A phenylalanine marks one end of the strand that this target, an archaeal acyl-CoA thioesterase, offers to a 73-residue minibinder. The binder's fourth strand pairs with it backbone to backbone, while its third strand and a loop reach nearby helices and loops.

Target sequence: MSTYTTEIDIRFRDIDAMGHVNNAVYATYVEQARTEYFRDVLDADLSRVSTVLASLSLDFRRPVELTDGAVAVKLDVAELGRSSVTMTHELRVDGELVAEGEATLVSLDPDSGEPAPVPPAFREGMASYHEL

Starting binder: LREALENNDAYEVKRPDEDGNEVIVTVAPKLDFQGRPYYLVDIDFWEDGQQKLKAFSVPKEDEAIDRVVEILN

Folding the sequences together gives this model.
């Protein structure tokens, strides 16, 4: 049973006037982690990765500050549908959970932009890595 | 909202919920890996004392601006 984790650096521009990572920026951290997952786990050519975010939900546990340096994003695949992938995310700083949730992506044909089945190579890679 | 989306600008609004907590709605123009434009909509809100975010993407196609305006109203 494998899980994917990557670290996303906190940038100065991520910080709001209260000294905390702006909540909307967390969606960016999750998106970046998914991009790195596609590259690292699926060996994907990113120009061939074509998805749309159908939904993302995050629950915030505690604020993150610039001095925290980086956020570790743990990604797992909870469900692998015909044209959709549901992933779970856990965001941690120094091992402590700061946010968690899930996202559902819909696979698109990279040429037409219309919904299409998850590419077989991606489906096989996700199923093998996460032992689905 | 319409004017910002027509100018391909980001939009943010802050509104109180029923309990006086701040709700923040952000709509930002983005490009996918194929260079196709879309809007990322995110909503920061509070539920049962816990801060939450929900987000989704709206492809920038015919009537996309109308759809985003309708969803947020």
């Amino acid at each position: 049973m494998s899980t994917y984790t990557t670290e996303i650096d906190i940038r100065f521009r991520d910080i709001d006037a209260m000294g905390h990572v702006n909540n909307a920026v967390y969606a960016t951290y999750v998106e970046q982690a998914r991009t790195e997952y596609f590259r690292d786990v699926l060996d994907a050519d990113l120009s061939r990765v074509s998805t749309v975010l159908a939904s993302l939900s995050l629950d915030f546990r505690r604020p993150v500050e610039l001095t925290d340096g980086a956020v570790a994003v743990k990604l797992d695949v909870a469900e692998l549908g015909r044209s959709s992938v549901t992933m779970t995310h856990e965001l941690r700083v120094d091992g402590e959970l700061v946010a968690e949730g899930e996202a559902t992506l819909v696979s698109l044909d990279p040429d037409s932009g219309e919904p299409a089945p998850v590419p077989p190579a991606f489906r096989e890679g996700m199923a093998s890595y996460h032992e689905l | 909202l319409r004017e910002a989306l027509e100018n391909n600008d980001a939009y943010e609004v802050k509104r109180p919920d029923e309990d006086g907590n701040e709700v923040i709605v952000t709509v930002a123009p983005k490009l996918d890996f194929q260079g196709r434009p879309y809007y990322l909509v995110d909503i920061d809100f509070w539920e049962d004392g816990q801060q939450k975010l929900k987000a989704f993407s709206v492809p920038k196609e015919d009537e996309a601006i109308d759809r985003v305006v309708e969803i947020l109203n």

Nothing here is measured: the complexes are predicted, and every effect on binding is a computed assessment of their interfaces. All replacements are in the binder.

## Variant 1

Leu53 to Asn changes a fourth-strand residue that lies against target Leu56, Leu58 and Phe60 and pairs with the Leu58 backbone. The variant ranks far lower than the start, and no reliable binding arrangement emerges. A polar amide probably suits this hydrophobic patch poorly.

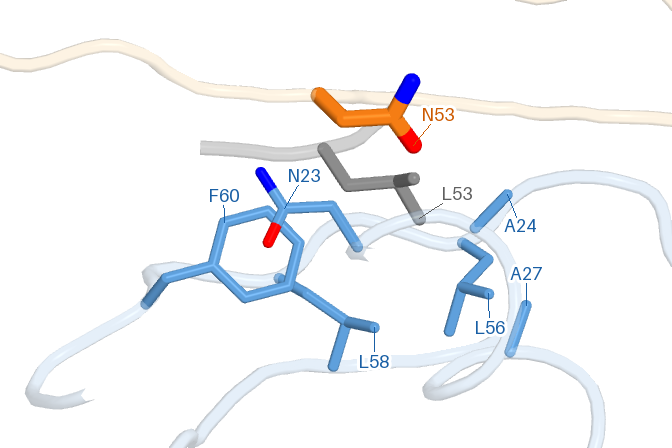
Leu53 to Asn, with the old side chain gray, the new one orange, and target residues including Leu56, Leu58 and Phe60 blue. In every panel, a dashed line is a polar contact in that particular model; a bond that most other predictions lack is treated as absent in the text.

## Variant 2

Arg36 to Leu replaces a third-strand residue that rests on target Pro110 and hydrogen-bonds to the backbone there and at Asp111. It comes out behind the start in the prediction. Leucine finds no lasting contact, presumably lacking arginine's reach and hydrogen-bond donors. Binder Gln34 also trades its target Ser50 hydrogen bond and Pro110 contact for packing against Ser47.

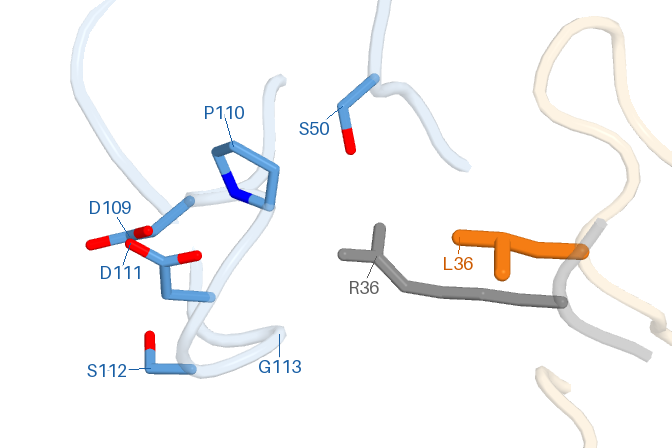
Arg36 to Leu, beside target Ser50, Pro110 and Asp111.

## Variant 3

Lys52 to Tyr alters the fourth strand where it meets target Asp59. The prediction puts it far behind the start, and the binder cannot be placed with confidence. A flexible, positive side chain may suit the acidic neighbour better than a bulky ring.

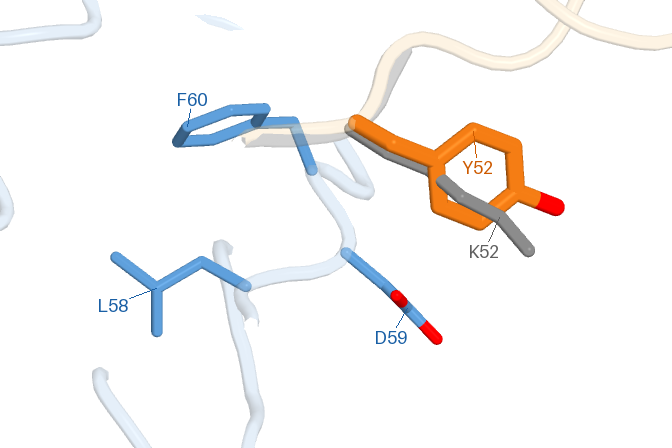
Lys52 to Tyr, with target Leu58, Asp59 and Phe60.

## Variant 4

Gln51 to Lys changes a fourth-strand residue that hydrogen-bonds to target Asn23 and both pairs with and touches Phe60. It ranks about level with the start, which remains the running best. Lysine preserves the Phe60 interactions and leans on Asn23 without the hydrogen bond, suggesting that glutamine's bond adds little.

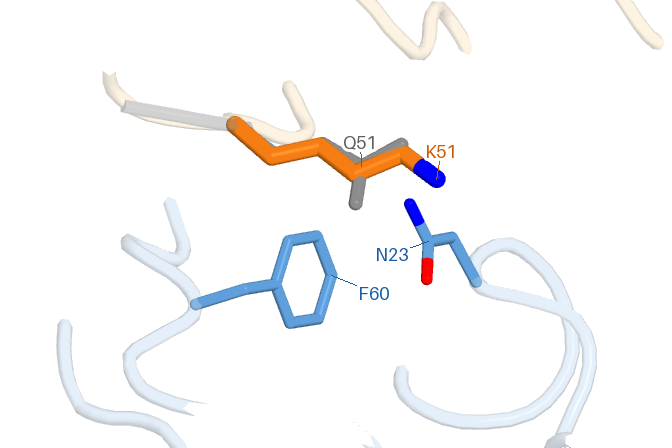
Gln51 to Lys, near target Asn23 and Phe60.

## Variant 5

Leu53 to Ile reshapes the side chain covering target Leu56, Leu58 and Phe60. This ranks lower than the start. Isoleucine retains the backbone pairing and the Leu58 and Phe60 contacts but misses Leu56, so shape seems to matter alongside hydrophobicity.

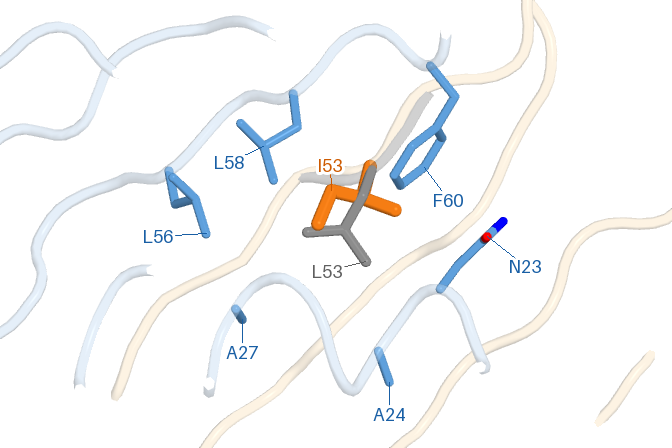
Leu53 to Ile, against target Leu56, Leu58 and Phe60.

## Variant 6

Phe56 to Tyr adds a hydroxyl to a fourth-strand ring that only grazes target Leu53, Ala54 and Ser55. The variant falls behind the start in the prediction. Tyrosine settles against Ser55, while binder Gln34 loses its target Ser50 hydrogen bond and Pro110 contact. Those losses may outweigh the local gain.

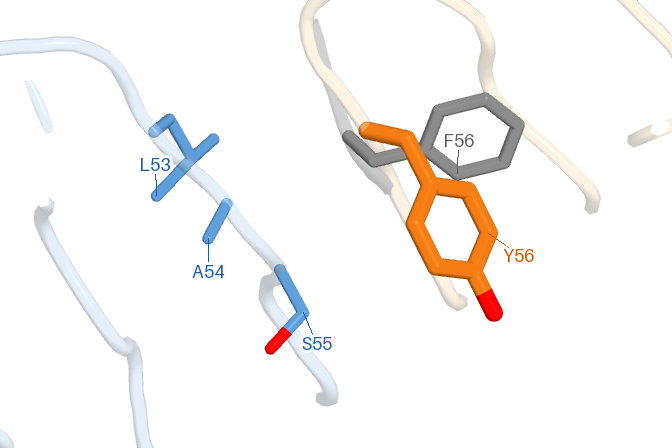
Phe56 to Tyr, beside target Leu53, Ala54 and Ser55.

## Variant 7

Gln51 to Asn shortens the residue that hydrogen-bonds to target Asn23 and pairs with and touches Phe60. It ranks higher than the start and becomes the running best. Asparagine keeps these interactions, and binder Gln50 gains a hydrogen bond to the target Phe60 backbone. The shorter amide may help this end of the strand settle.

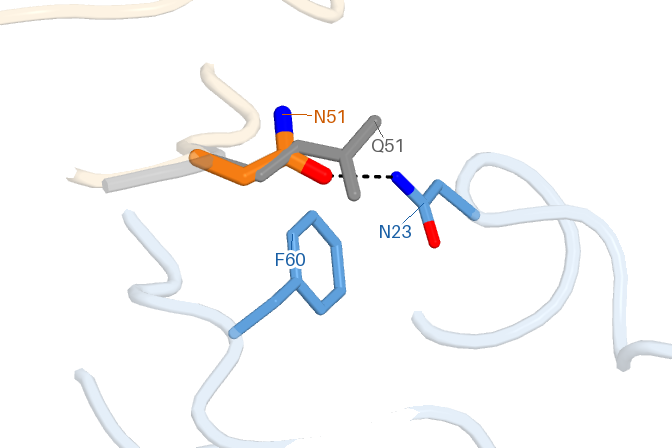
Gln51 to Asn, near target Asn23 and Phe60.

## Variant 8

Asp42 to Ala trims a third-strand side chain resting on target Ala24. The variant comes out ahead in the prediction, so Ala42 joins Asn51 in the running best. The Ala24 contact persists, binder Thr26 now reaches it too, and binder Leu53 meets target Asn23. Removing a charge beside a methyl group plausibly lets the surfaces close together.

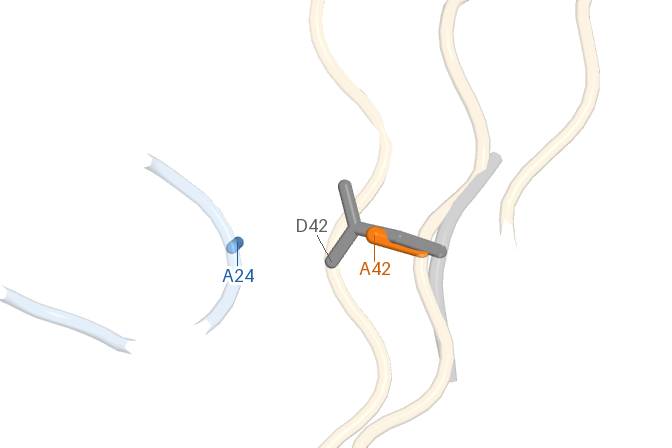
Asp42 to Ala, facing target Ala24.

## Variant 9

Arg36 to Phe replaces the side chain hydrogen-bonded to the backbone of target Pro110 and Asp111. It ranks lower than the running best. The ring makes no stable contact, and losing those bonds is the likely cost. Binder Gln34 shifts its contacts as it does with leucine here, and binder Thr26 leaves target Ala24.

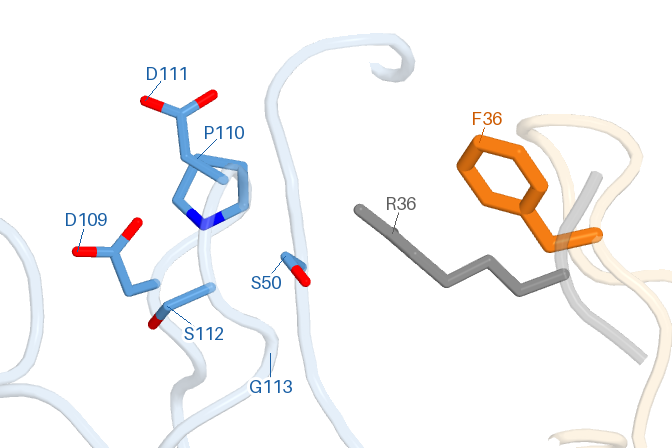
Arg36 to Phe, beside target Ser50, Pro110 and Asp111.

## Variant 10

Leu53 to Met changes a residue now touching target Asn23, Ala24, Leu58 and Phe60. The prediction places it behind the running best. Methionine holds the backbone pairing but exchanges Asn23 and Ala24 for Ala27, and binder Ala42 also loses target Ala24. Leucine's branched tip appears to fit this space better.

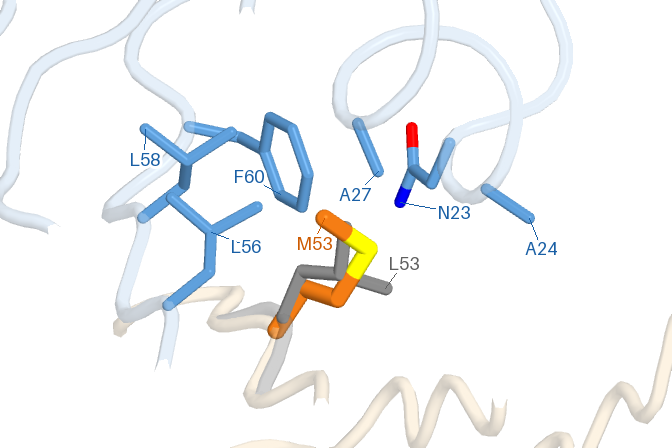
Leu53 to Met, among target Ala24, Ala27, Leu58 and Phe60.

## Variant 11

Ala55 to Phe enlarges a fourth-strand residue that touches target Leu56 and pairs with its backbone. This variant ranks far lower than the running best and yields no dependable model of the complex. There is probably too little room for a ring.

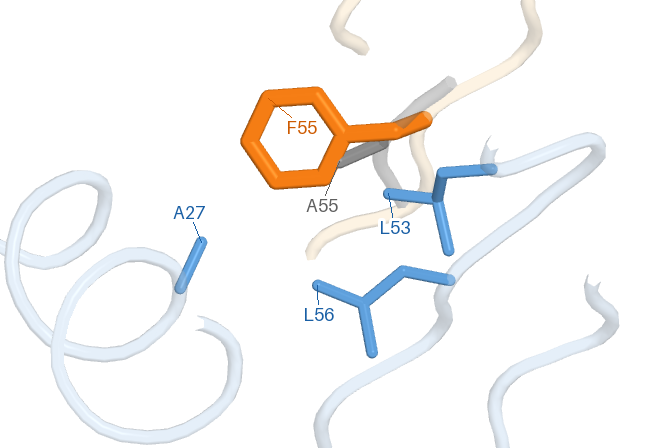
Ala55 to Phe, with target Ala27, Leu53 and Leu56.

## Variant 12

Asp44 to Ser alters a third-strand residue that touches and hydrogen-bonds to target Asn23. The ranking is essentially unchanged, and the running best keeps aspartate. Serine makes the same contacts, which suggests the negative charge is dispensable.

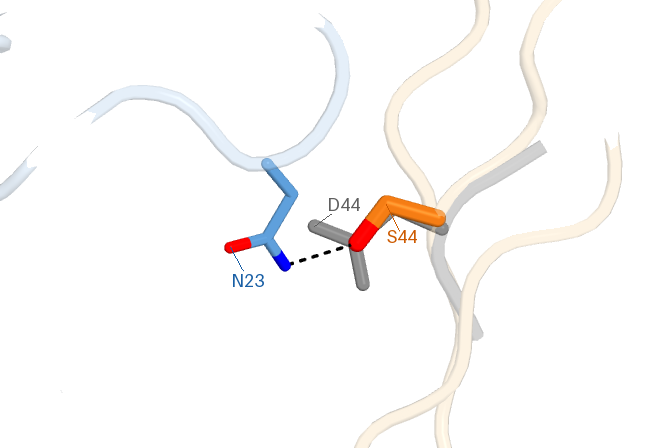
Asp44 to Ser, next to target Asn23.

## Variant 13

Ala55 to Ile puts a branched side chain where alanine touches and pairs with target Leu56. It comes out far behind the running best in the prediction. The Leu56 interactions survive, and binder Phe56 and Ser57 gain contacts along the target strand. However, binder Phe33 loses target Thr35 and Leu46, and binder Thr26 loses target Ala24. The added bulk may lever the binder off the helices.

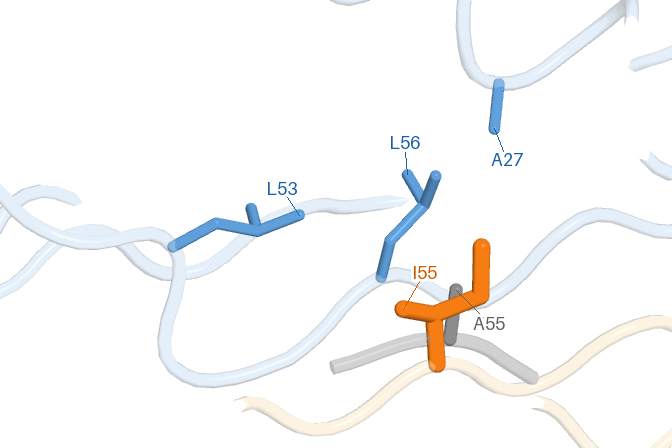
Ala55 to Ile, with target Ala27, Leu53 and Leu56.

## Variant 14

Arg36 to Tyr swaps in a phenol for the group bonded to the target Pro110 and Asp111 backbone. Against the running best, it ranks lower. Tyrosine finds no consistent partner, and binder Gln34 again loses its target Ser50 bond and Pro110 contact. A hydroxyl apparently cannot stand in for arginine's guanidinium.

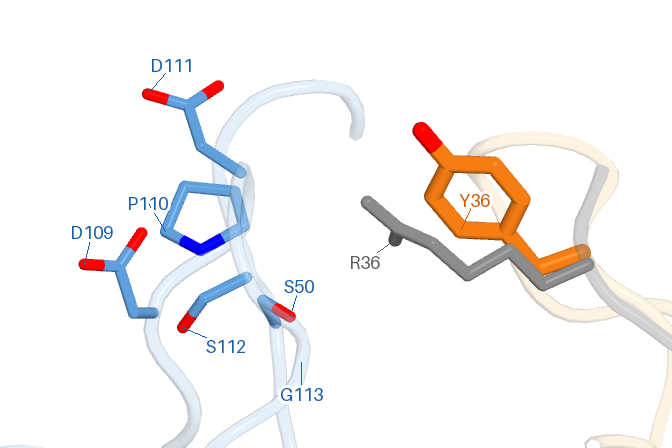
Arg36 to Tyr, beside target Ser50, Pro110 and Asp111.

## Variant 15

Ala55 to Tyr exchanges the methyl lying against target Leu56 for a polar ring. The variant ranks far lower than the running best, with no trustworthy placement on the target. Crowding would explain this along with the phenylalanine and isoleucine results.

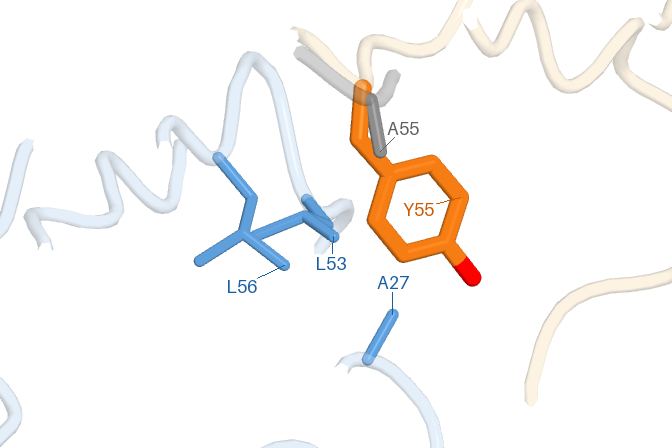
Ala55 to Tyr, with target Ala27, Leu53 and Leu56.

## Variant 16

Ala28 to Phe enlarges a second-strand residue that has no persistent target contact. It comes out ahead in the prediction and is carried into the running best. The ring covers target Ala24 and Thr28, binder Lys30 forms a salt bridge with target Glu31, and binder Leu40 meets target Ala27. Fuller coverage of this helix probably outweighs losing the binder Gln34 bond to target Ser50 and the binder Gln50 contact with target Asp59.

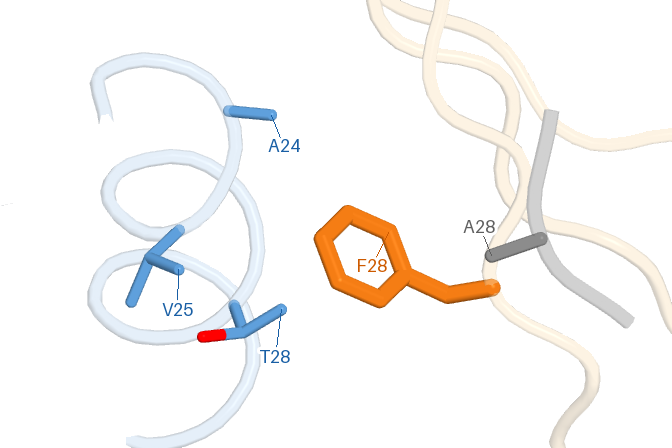
Ala28 to Phe, facing target Ala24, Val25 and Thr28.

## Variant 17

Ala10 to Val changes a loop residue away from the interface. It ranks lower than the running best. Valine also stays clear of the target, yet binder Lys30 and Leu53 lose packing against target Glu31 and Ala27 respectively, and binder Ser57 loses its side-chain bond to the target Leu53 backbone. The contacts do not explain this distant effect.

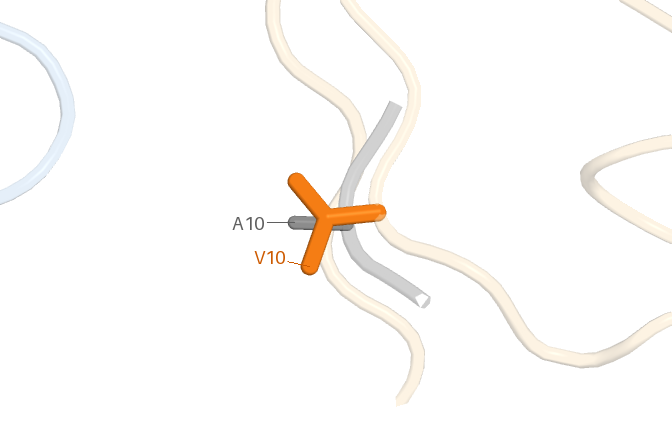
Ala10 to Val, with no target residue near enough to draw.

## Variant 18

Ser57 to Asp changes a fourth-strand residue whose backbone and side chain both hydrogen-bond to the target Leu53 backbone. It comes out about even with the running best and is not kept. Aspartate retains that bonding and touches target Val52 and Leu53, while binder Gln50 regains target Asp59. These additions seem to count for little.

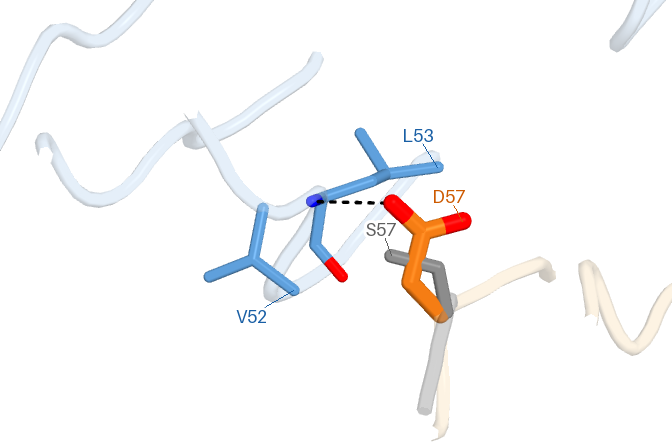
Ser57 to Asp, near target Val52 and Leu53.

## The overall best

The best design combines Gln51 to Asn, Asp42 to Ala and Ala28 to Phe. It ranks far higher than the start, with a confidently predicted interface.

Final binder: LREALENNDAYEVKRPDEDGNEVIVTVFPKLDFQGRPYYLVAIDFWEDGQNKLKAFSVPKEDEAIDRVVEILN

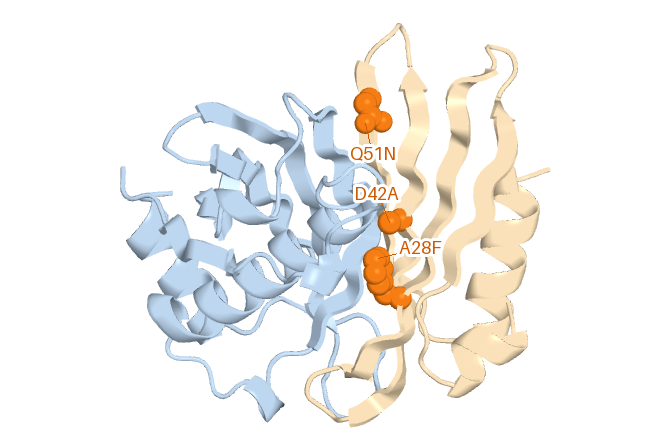
The whole final complex, with the target pale blue, the binder pale orange and the side chains that differ from the start as orange spheres.

## What this target wants

The predictions favor a binder strand paired along target Leu53 to Phe60, with closely fitted side chains. On the binder, that means a short amide at 51, lysine over tyrosine at 52, leucine at 53 and a small alanine at 55. Asparagine at 53, tyrosine at 52 and bulk at 55 are the costliest choices, and even isoleucine or methionine at 53 ranks lower.

Over the target helix bearing Ala24 and Thr28, they favor nonpolar cover from binder Phe28 and a small, uncharged Ala42, flanked by binder Lys30 and Tyr38 engaging target Glu31. Binder Phe33 covers target Thr35, Leu46 and Val49, though its contribution is untested. At the target Pro110 loop, they favor binder Arg36, whose backbone hydrogen bonding is lost with leucine or either ring tried.

Binder positions 44 and 57 tolerate the small polar alternatives tried, whereas tyrosine at 56 and valine at 10 are best avoided. Extra strand contacts alone do not ensure stronger predicted binding: the favored design holds the strand, helices and loop at once.